Client: My target is a diguanylate cyclase phosphodiesterase domain-containing protein from Companilactobacillus, possibly just one domain of it: MSLQNIKEFSLLLHQYNIALVIDDVGTGSNTFDNIKFLLPYVDKIKLAMQNLRMENRAEEIPGYIAFWVKQAKKYCLDMVLEGVEDSNDQVLAEKFGIDLQQGYLYGKPSMV

The starting design is a 63-residue minibinder: MLRIKRRRSYFINKNRRVIIRIELENDDGEVITIESVKSPGISLEEWEERLLRKVLEAAEKLQ

How does it sit?

Consultant: All structures and outcomes here are computed, and none has been measured. The binder's third strand pairs with the target's backbone at Ala19 and Val21, while its first strand lies against target Leu105 and Tyr106. Its helix and tail cover target Phe9, Leu12, Tyr16 and Ile18. Each round is compared with the parent, the best design so far.

Client: Take E35L. Binder Glu35 forms salt bridges with target Lys44 and Lys46, rests on Val21 and hydrogen-bonds to Ala19 through the backbone. Does the variant hold on more tightly?

Consultant: Seemingly not; its predicted grip loosens. No reliable pose emerges. Leucine could suit the valine, but it has no charge to offer the lysines, which probably matters more.

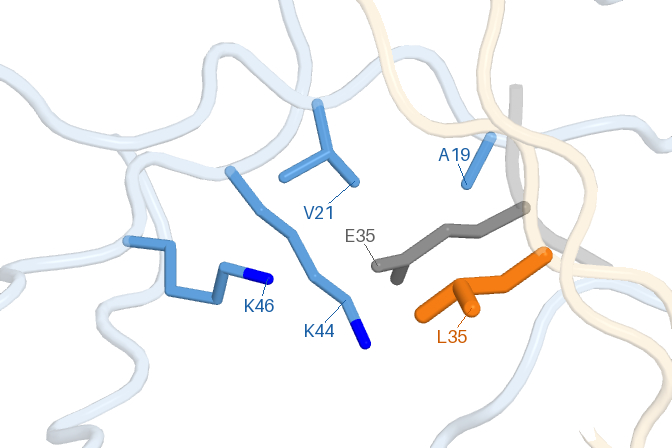
E35L beside target Ala19, Val21, Lys44 and Lys46, with the old side chain gray, the new one orange and target residues blue. Only one of the repeated predictions is pictured each time, with dashes for its possible hydrogen bonds; the text follows the consensus of the predictions, so the two can differ.

Client: Imagine E35R/A58P, replacing that glutamate and binder Ala58, which sits against target Phe9 and Leu12. How would affinity compare?

Consultant: Predicted affinity is lower, and the placement is uncertain. Arginine would face positive lysines and proline tends to break a helix, so either could be responsible.

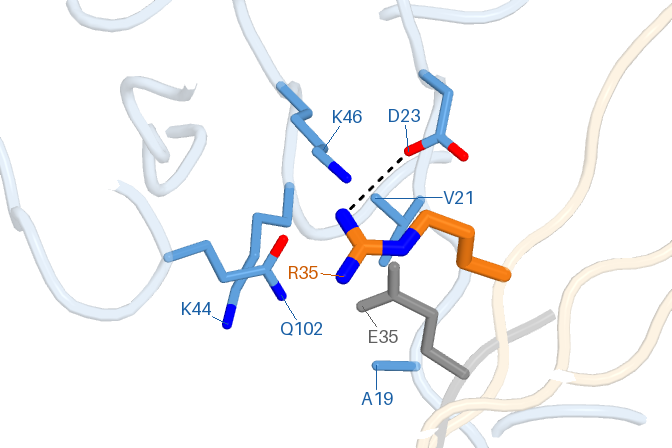
E35R near target Val21, Asp23, Lys44 and Lys46.

Client: Binder Phe11, on the first strand, leans on target Leu105. Would F11A tighten or loosen the grip?

Consultant: Likely neither, as modelled. The pose shifts, the alanine meets target Gln101, and binder Ile32 leaves target Phe9. The aromatic ring appears dispensable in this parent.

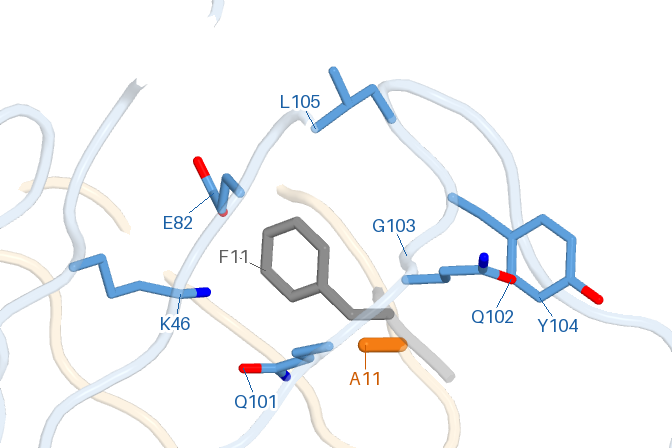
F11A among target Gln101, Tyr104 and Leu105.

Client: Does A58S alone, at the helix contact with target Phe9 and Leu12, make a better binder?

Consultant: No, it is predicted to be about the same. Serine touches both residues too, presumably because it is small enough to fit the same space.

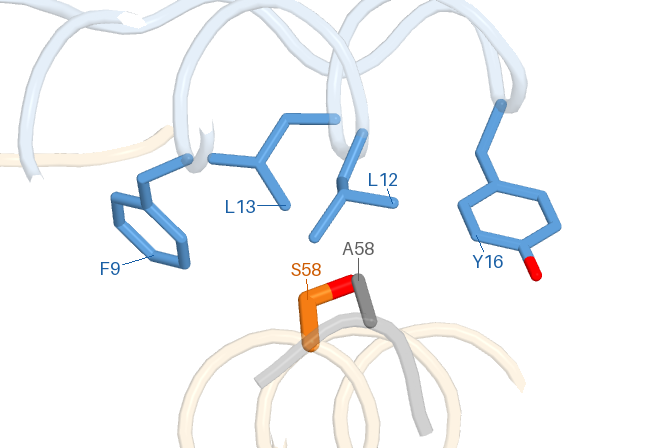
A58S facing target Phe9, Leu12, Leu13 and Tyr16.

Client: Tell me whether F11T/E35N gains or loses affinity. It replaces the ring on target Leu105 and the glutamate between the lysines.

Consultant: It loses predicted affinity and has no dependable pose. Since alanine is tolerated at binder position 11, I suspect the missing charge at 35, though the edits aren't separated here.

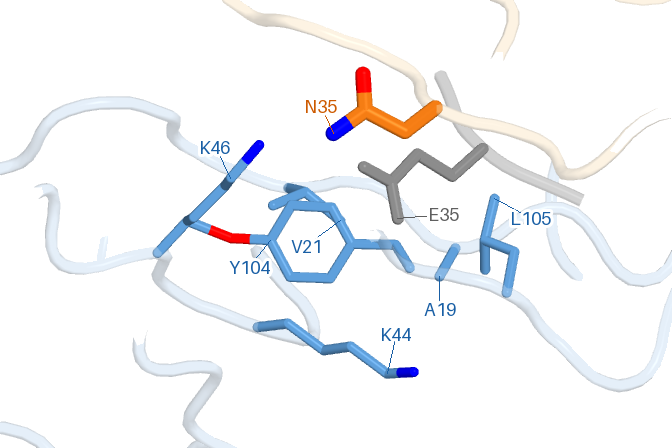
E35N near target Ala19, Val21, Lys44 and Lys46.

Client: Binder Arg6, on the first strand, has no consistent contact with the target. Does R6M hold on more tightly?

Consultant: Seemingly not; the modelled grip weakens and the binder finds no clear position. The parent's contacts don't explain this.

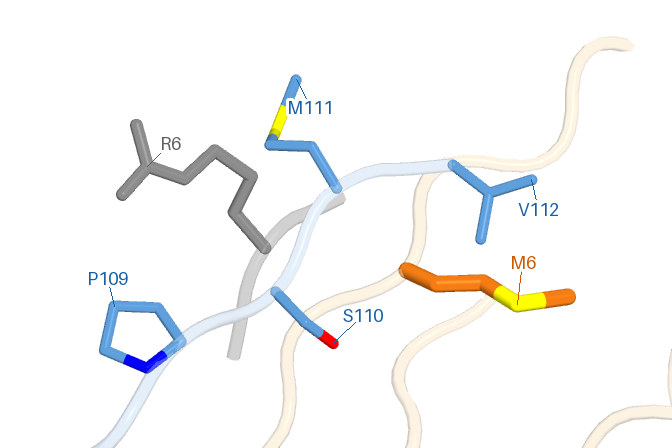
R6M laid onto the parent's pose, near target Pro109, Ser110, Met111 and Val112.

Client: Suppose that same arginine gets R6I instead. How would affinity compare?

Consultant: It is again predicted lower, with no trustworthy pose. Both hydrophobic replacements do worse, hinting that arginine's charge or polarity matters here.

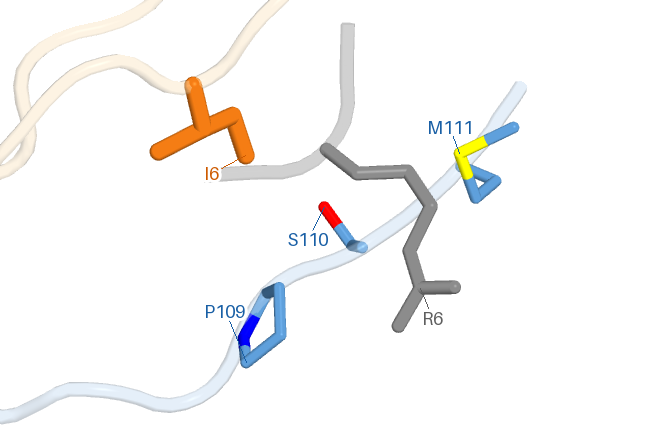
R6I laid onto the parent's pose, near target Pro109, Ser110 and Met111.

Client: Binder Ile4, on the same strand, also lacks a steady target contact. Would I4T tighten or loosen the grip?

Consultant: Loosen it, by prediction, leaving the placement unresolved. Threonine keeps the branching but is more polar, so it might disturb the binder's own packing. That is only a guess.

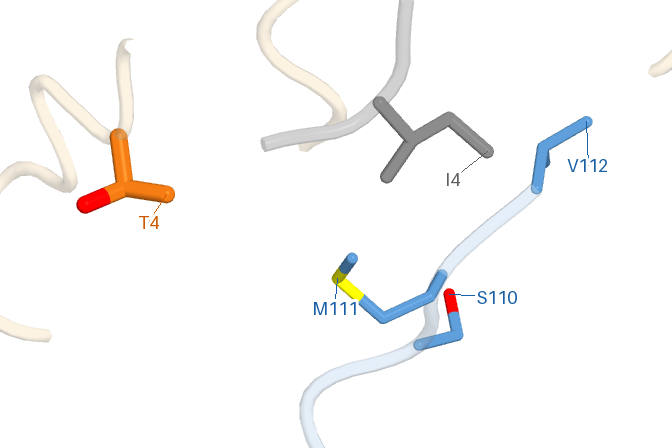
I4T laid onto the parent's pose, near target Ser110, Met111 and Val112.

Client: Binder Arg7 grazes target Pro109 and Ser110, and binder Leu62, in the tail, lies on target Glu8, Phe9 and Leu12. Does R7V/L62D make a better binder?

Consultant: No, a worse one in the predictions, without a convincing pose. Aspartate would bring negative charge to a greasy patch beside a glutamate, but the valine may contribute too.

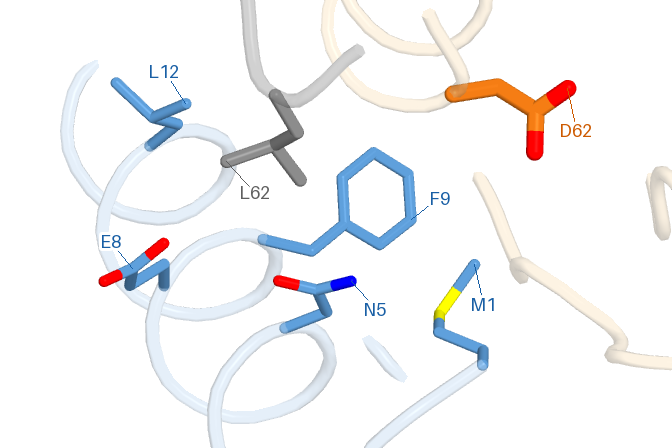
L62D laid onto the parent's pose, near target Glu8, Phe9 and Leu12.

Client: Tell me whether E35M, at the glutamate bridging target Lys44 and Lys46, gains or loses affinity.

Consultant: It is expected to lose affinity, and its pose is doubtful. Methionine is long and flexible, yet reach without charge apparently isn't enough.

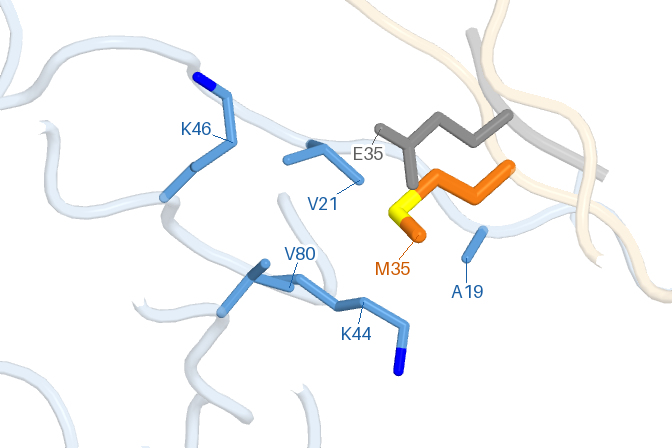
E35M beside target Val21, Lys44, Lys46 and Val80.

Client: Binder Arg21, on the second strand, forms a salt bridge with target Asp23 but sits near positive Lys46. Does R21D hold on more tightly?

Consultant: Seemingly yes; the predicted grip tightens, and this becomes the parent. Asp21 pairs with target Lys46, plausibly turning repulsion into attraction. The pose shifts, with binder Arg8 taking up target Asp23, although it also nears Lys46. Binder Arg7 gains a backbone hydrogen bond to target Gly107, and binder Glu23 moves away from target Asp23.

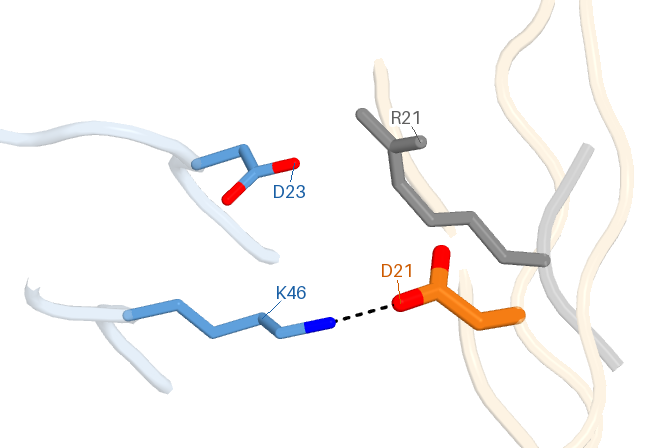
R21D beside target Asp23 and Lys46.

Client: Imagine T33Y on that parent. Binder Thr33, on the third strand, touches target Val21 and pairs with its backbone. How would affinity compare?

Consultant: Predicted affinity is far lower, and no pose is credible. The bulky ring may crowd the paired strands where compact threonine fits.

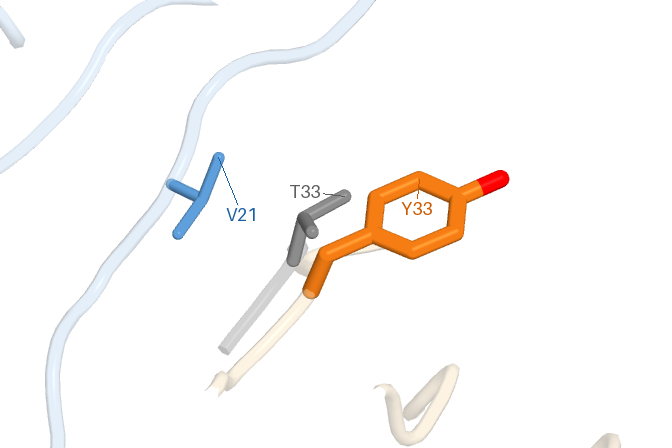
T33Y next to target Val21.

Client: Would R7Y/K54V tighten or loosen the grip? Binder Arg7 has that bond to target Gly107, and binder Lys54, in the helix, lies against target Tyr16.

Consultant: The prediction is much looser, with no settled pose. Valine is short and a poor helix former, while tyrosine might disturb the first strand's fit. I can't apportion the loss.

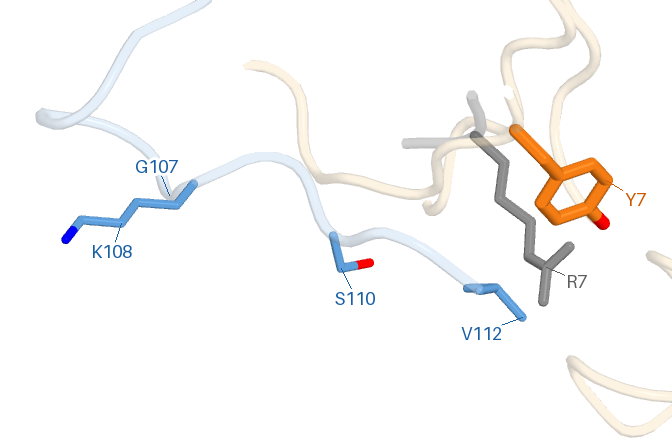
R7Y near target Gly107, Lys108, Ser110 and Val112.

Client: On the first strand, binder Ser9 bonds to the backbone of target Leu105, and binder Ile12 touches target Asp99 and Leu100. Does S9A/I12D make a better binder?

Consultant: Yes, it is predicted to, and both edits carry forward. Ala9 makes backbone bonds to target Leu105 and Tyr106 and nestles against the tyrosine, while Asp12 has no lasting contact. Binder Arg7 loses target Gly107, and binder Phe11 loses target Gln102. Closer pairing around position 9 may outweigh those losses, but neither edit is isolated.

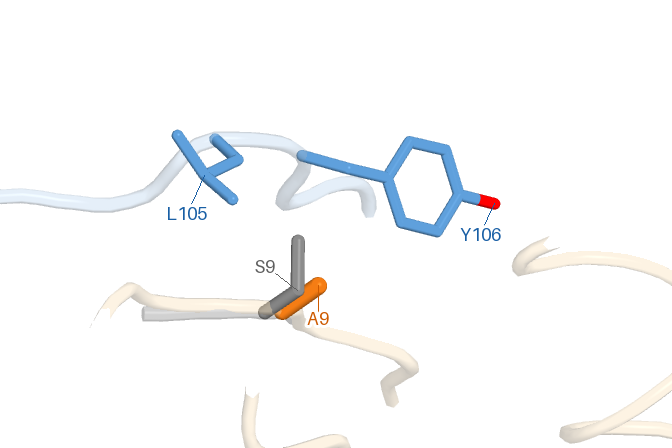
S9A alongside target Leu105 and Tyr106.

Client: Tell me whether E35Q gains or loses affinity. Binder Glu35 still bridges both target lysines and keeps its contacts with Ala19 and Val21.

Consultant: It loses a great deal of predicted affinity and cannot be placed reliably. Glutamine has nearly glutamate's shape but is neutral, which points strongly to the charge.

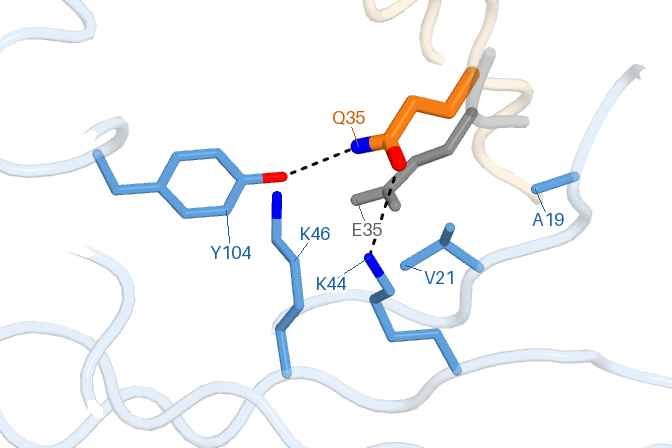
E35Q near target Ala19, Val21, Lys44 and Lys46.

Client: Binder Asp21 has its salt bridge to target Lys46. Does D21L hold on more tightly?

Consultant: Seemingly not; the computed grip is far weaker. Leucine still touches Lys46, and binder Val55 reaches target Leu13. However, the Asp21 bridge goes, as do those from binder Glu35 to target Lys46 and binder Arg6 to target Asp23. The aspartate seems to support a wider charge network.

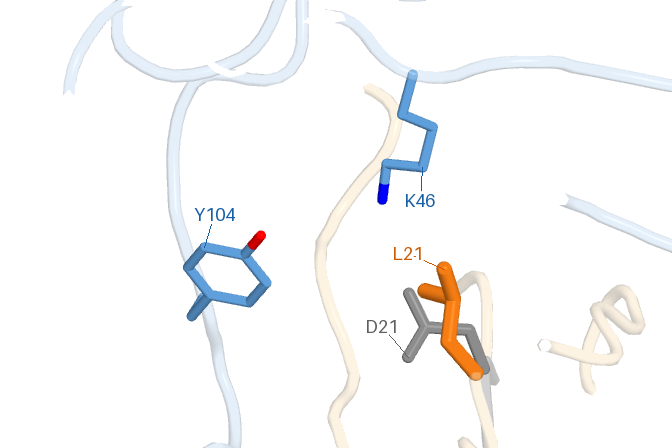
D21L beside target Lys46 and Tyr104.

Client: Picture A9L/L52M. Binder Ala9 pairs with target Leu105 and Tyr106, while binder Leu52, in the helix, has no regular target contact. How would affinity compare?

Consultant: Predicted affinity is higher, making this the parent. Leu9 rests on target Tyr106 and now bonds to the backbone of Tyr104, and Met52 reaches target Val112. Binder Met1 and Leu2 engage target Met111 and Val112, respectively. Binder Arg8 loses a hydrogen bond to target Tyr104, binder Tyr10 leaves that ring, and Glu35 stops packing on target Lys44 but keeps the salt bridge. Better hydrophobic cover of the target's tail may explain the gain, which belongs to the pair.

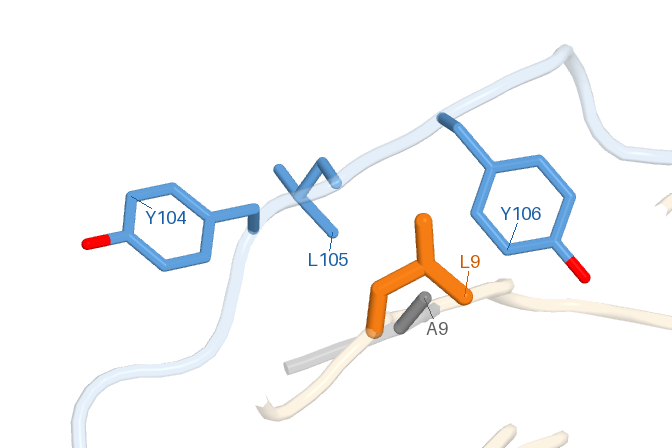
A9L alongside target Tyr104, Leu105 and Tyr106.

Client: Binder Arg7 now lies on target Tyr106 and hydrogen-bonds to Ser110 and the backbones of Tyr106 and Lys108. Binder Lys54 still touches target Tyr16. Would R7L/K54R tighten or loosen the grip?

Consultant: Loosen it sharply, the predictions say, with no firm pose. Leucine cannot make arginine's side-chain hydrogen bonds. That seems a likelier cause than the conservative K54R, though neither is tested alone.

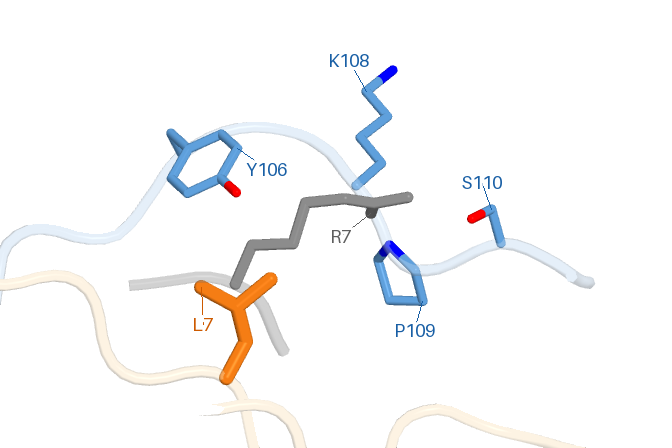
R7L laid onto the parent's pose, near target Tyr106, Lys108, Pro109 and Ser110.

Client: Does E35Q/K54R make a better binder? It changes the glutamate at the target's lysines and the lysine on target Tyr16.

Consultant: No, a far worse one as modelled, with an uncertain pose. E35Q alone causes a large drop in an earlier parent, so the lost charge could suffice. The effect of K54R stays unknown.

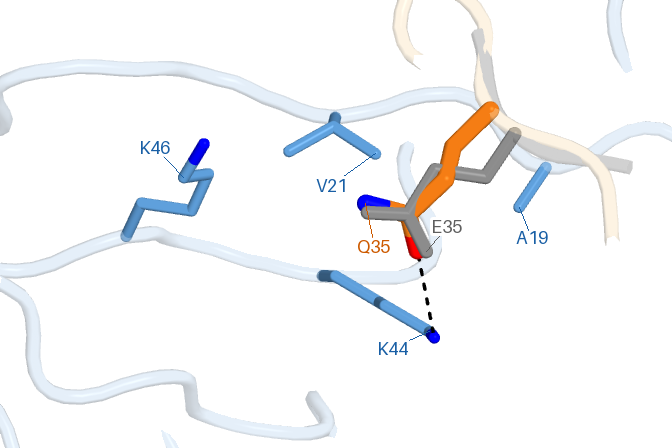
E35Q beside target Ala19, Val21, Lys44 and Lys46.

Client: Which design is best overall?

Consultant: The one carrying S9L/I12D/R21D/L52M. It is predicted to bind far better than the start, with a confidently modelled interface: MLRIKRRRLYFDNKNRRVIIDIELENDDGEVITIESVKSPGISLEEWEERLMRKVLEAAEKLQ

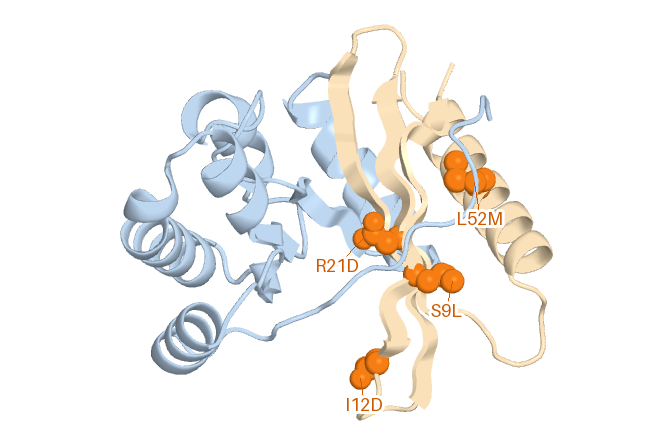
The whole final complex, with the target pale blue, the binder pale orange and side chains that differ from the start as orange spheres.

Client: So what does this target want from a binder?

Consultant: Above all, the predictions favor negative charge facing target Lys44 and Lys46: glutamate at binder position 35 and aspartate at 21. Next door, binder Arg6 and Arg8 pair with target Asp23, and Arg8 also with Glu82.

They favor backbone pairing at both strand edges, with compact Thr33 against target Val21, and binder Ile4, Arg7 and Leu9 along the stretch from target Tyr104 to Ser110. Hydrophobic side chains at binder positions 9 and 52 cover target Tyr106 and Val112, though the evidence comes from paired edits. A small residue at 58 and leucine at 62 sit on target Phe9 and Leu12. Alanine at 11 and serine at 58 are tolerated in the starting design.

The predictions argue against removing the charge at 35 or 21, a bulky ring at 33, hydrophobic replacements for Arg6, and threonine at 4. Every variant replacing Arg7 also does worse, though always alongside another edit.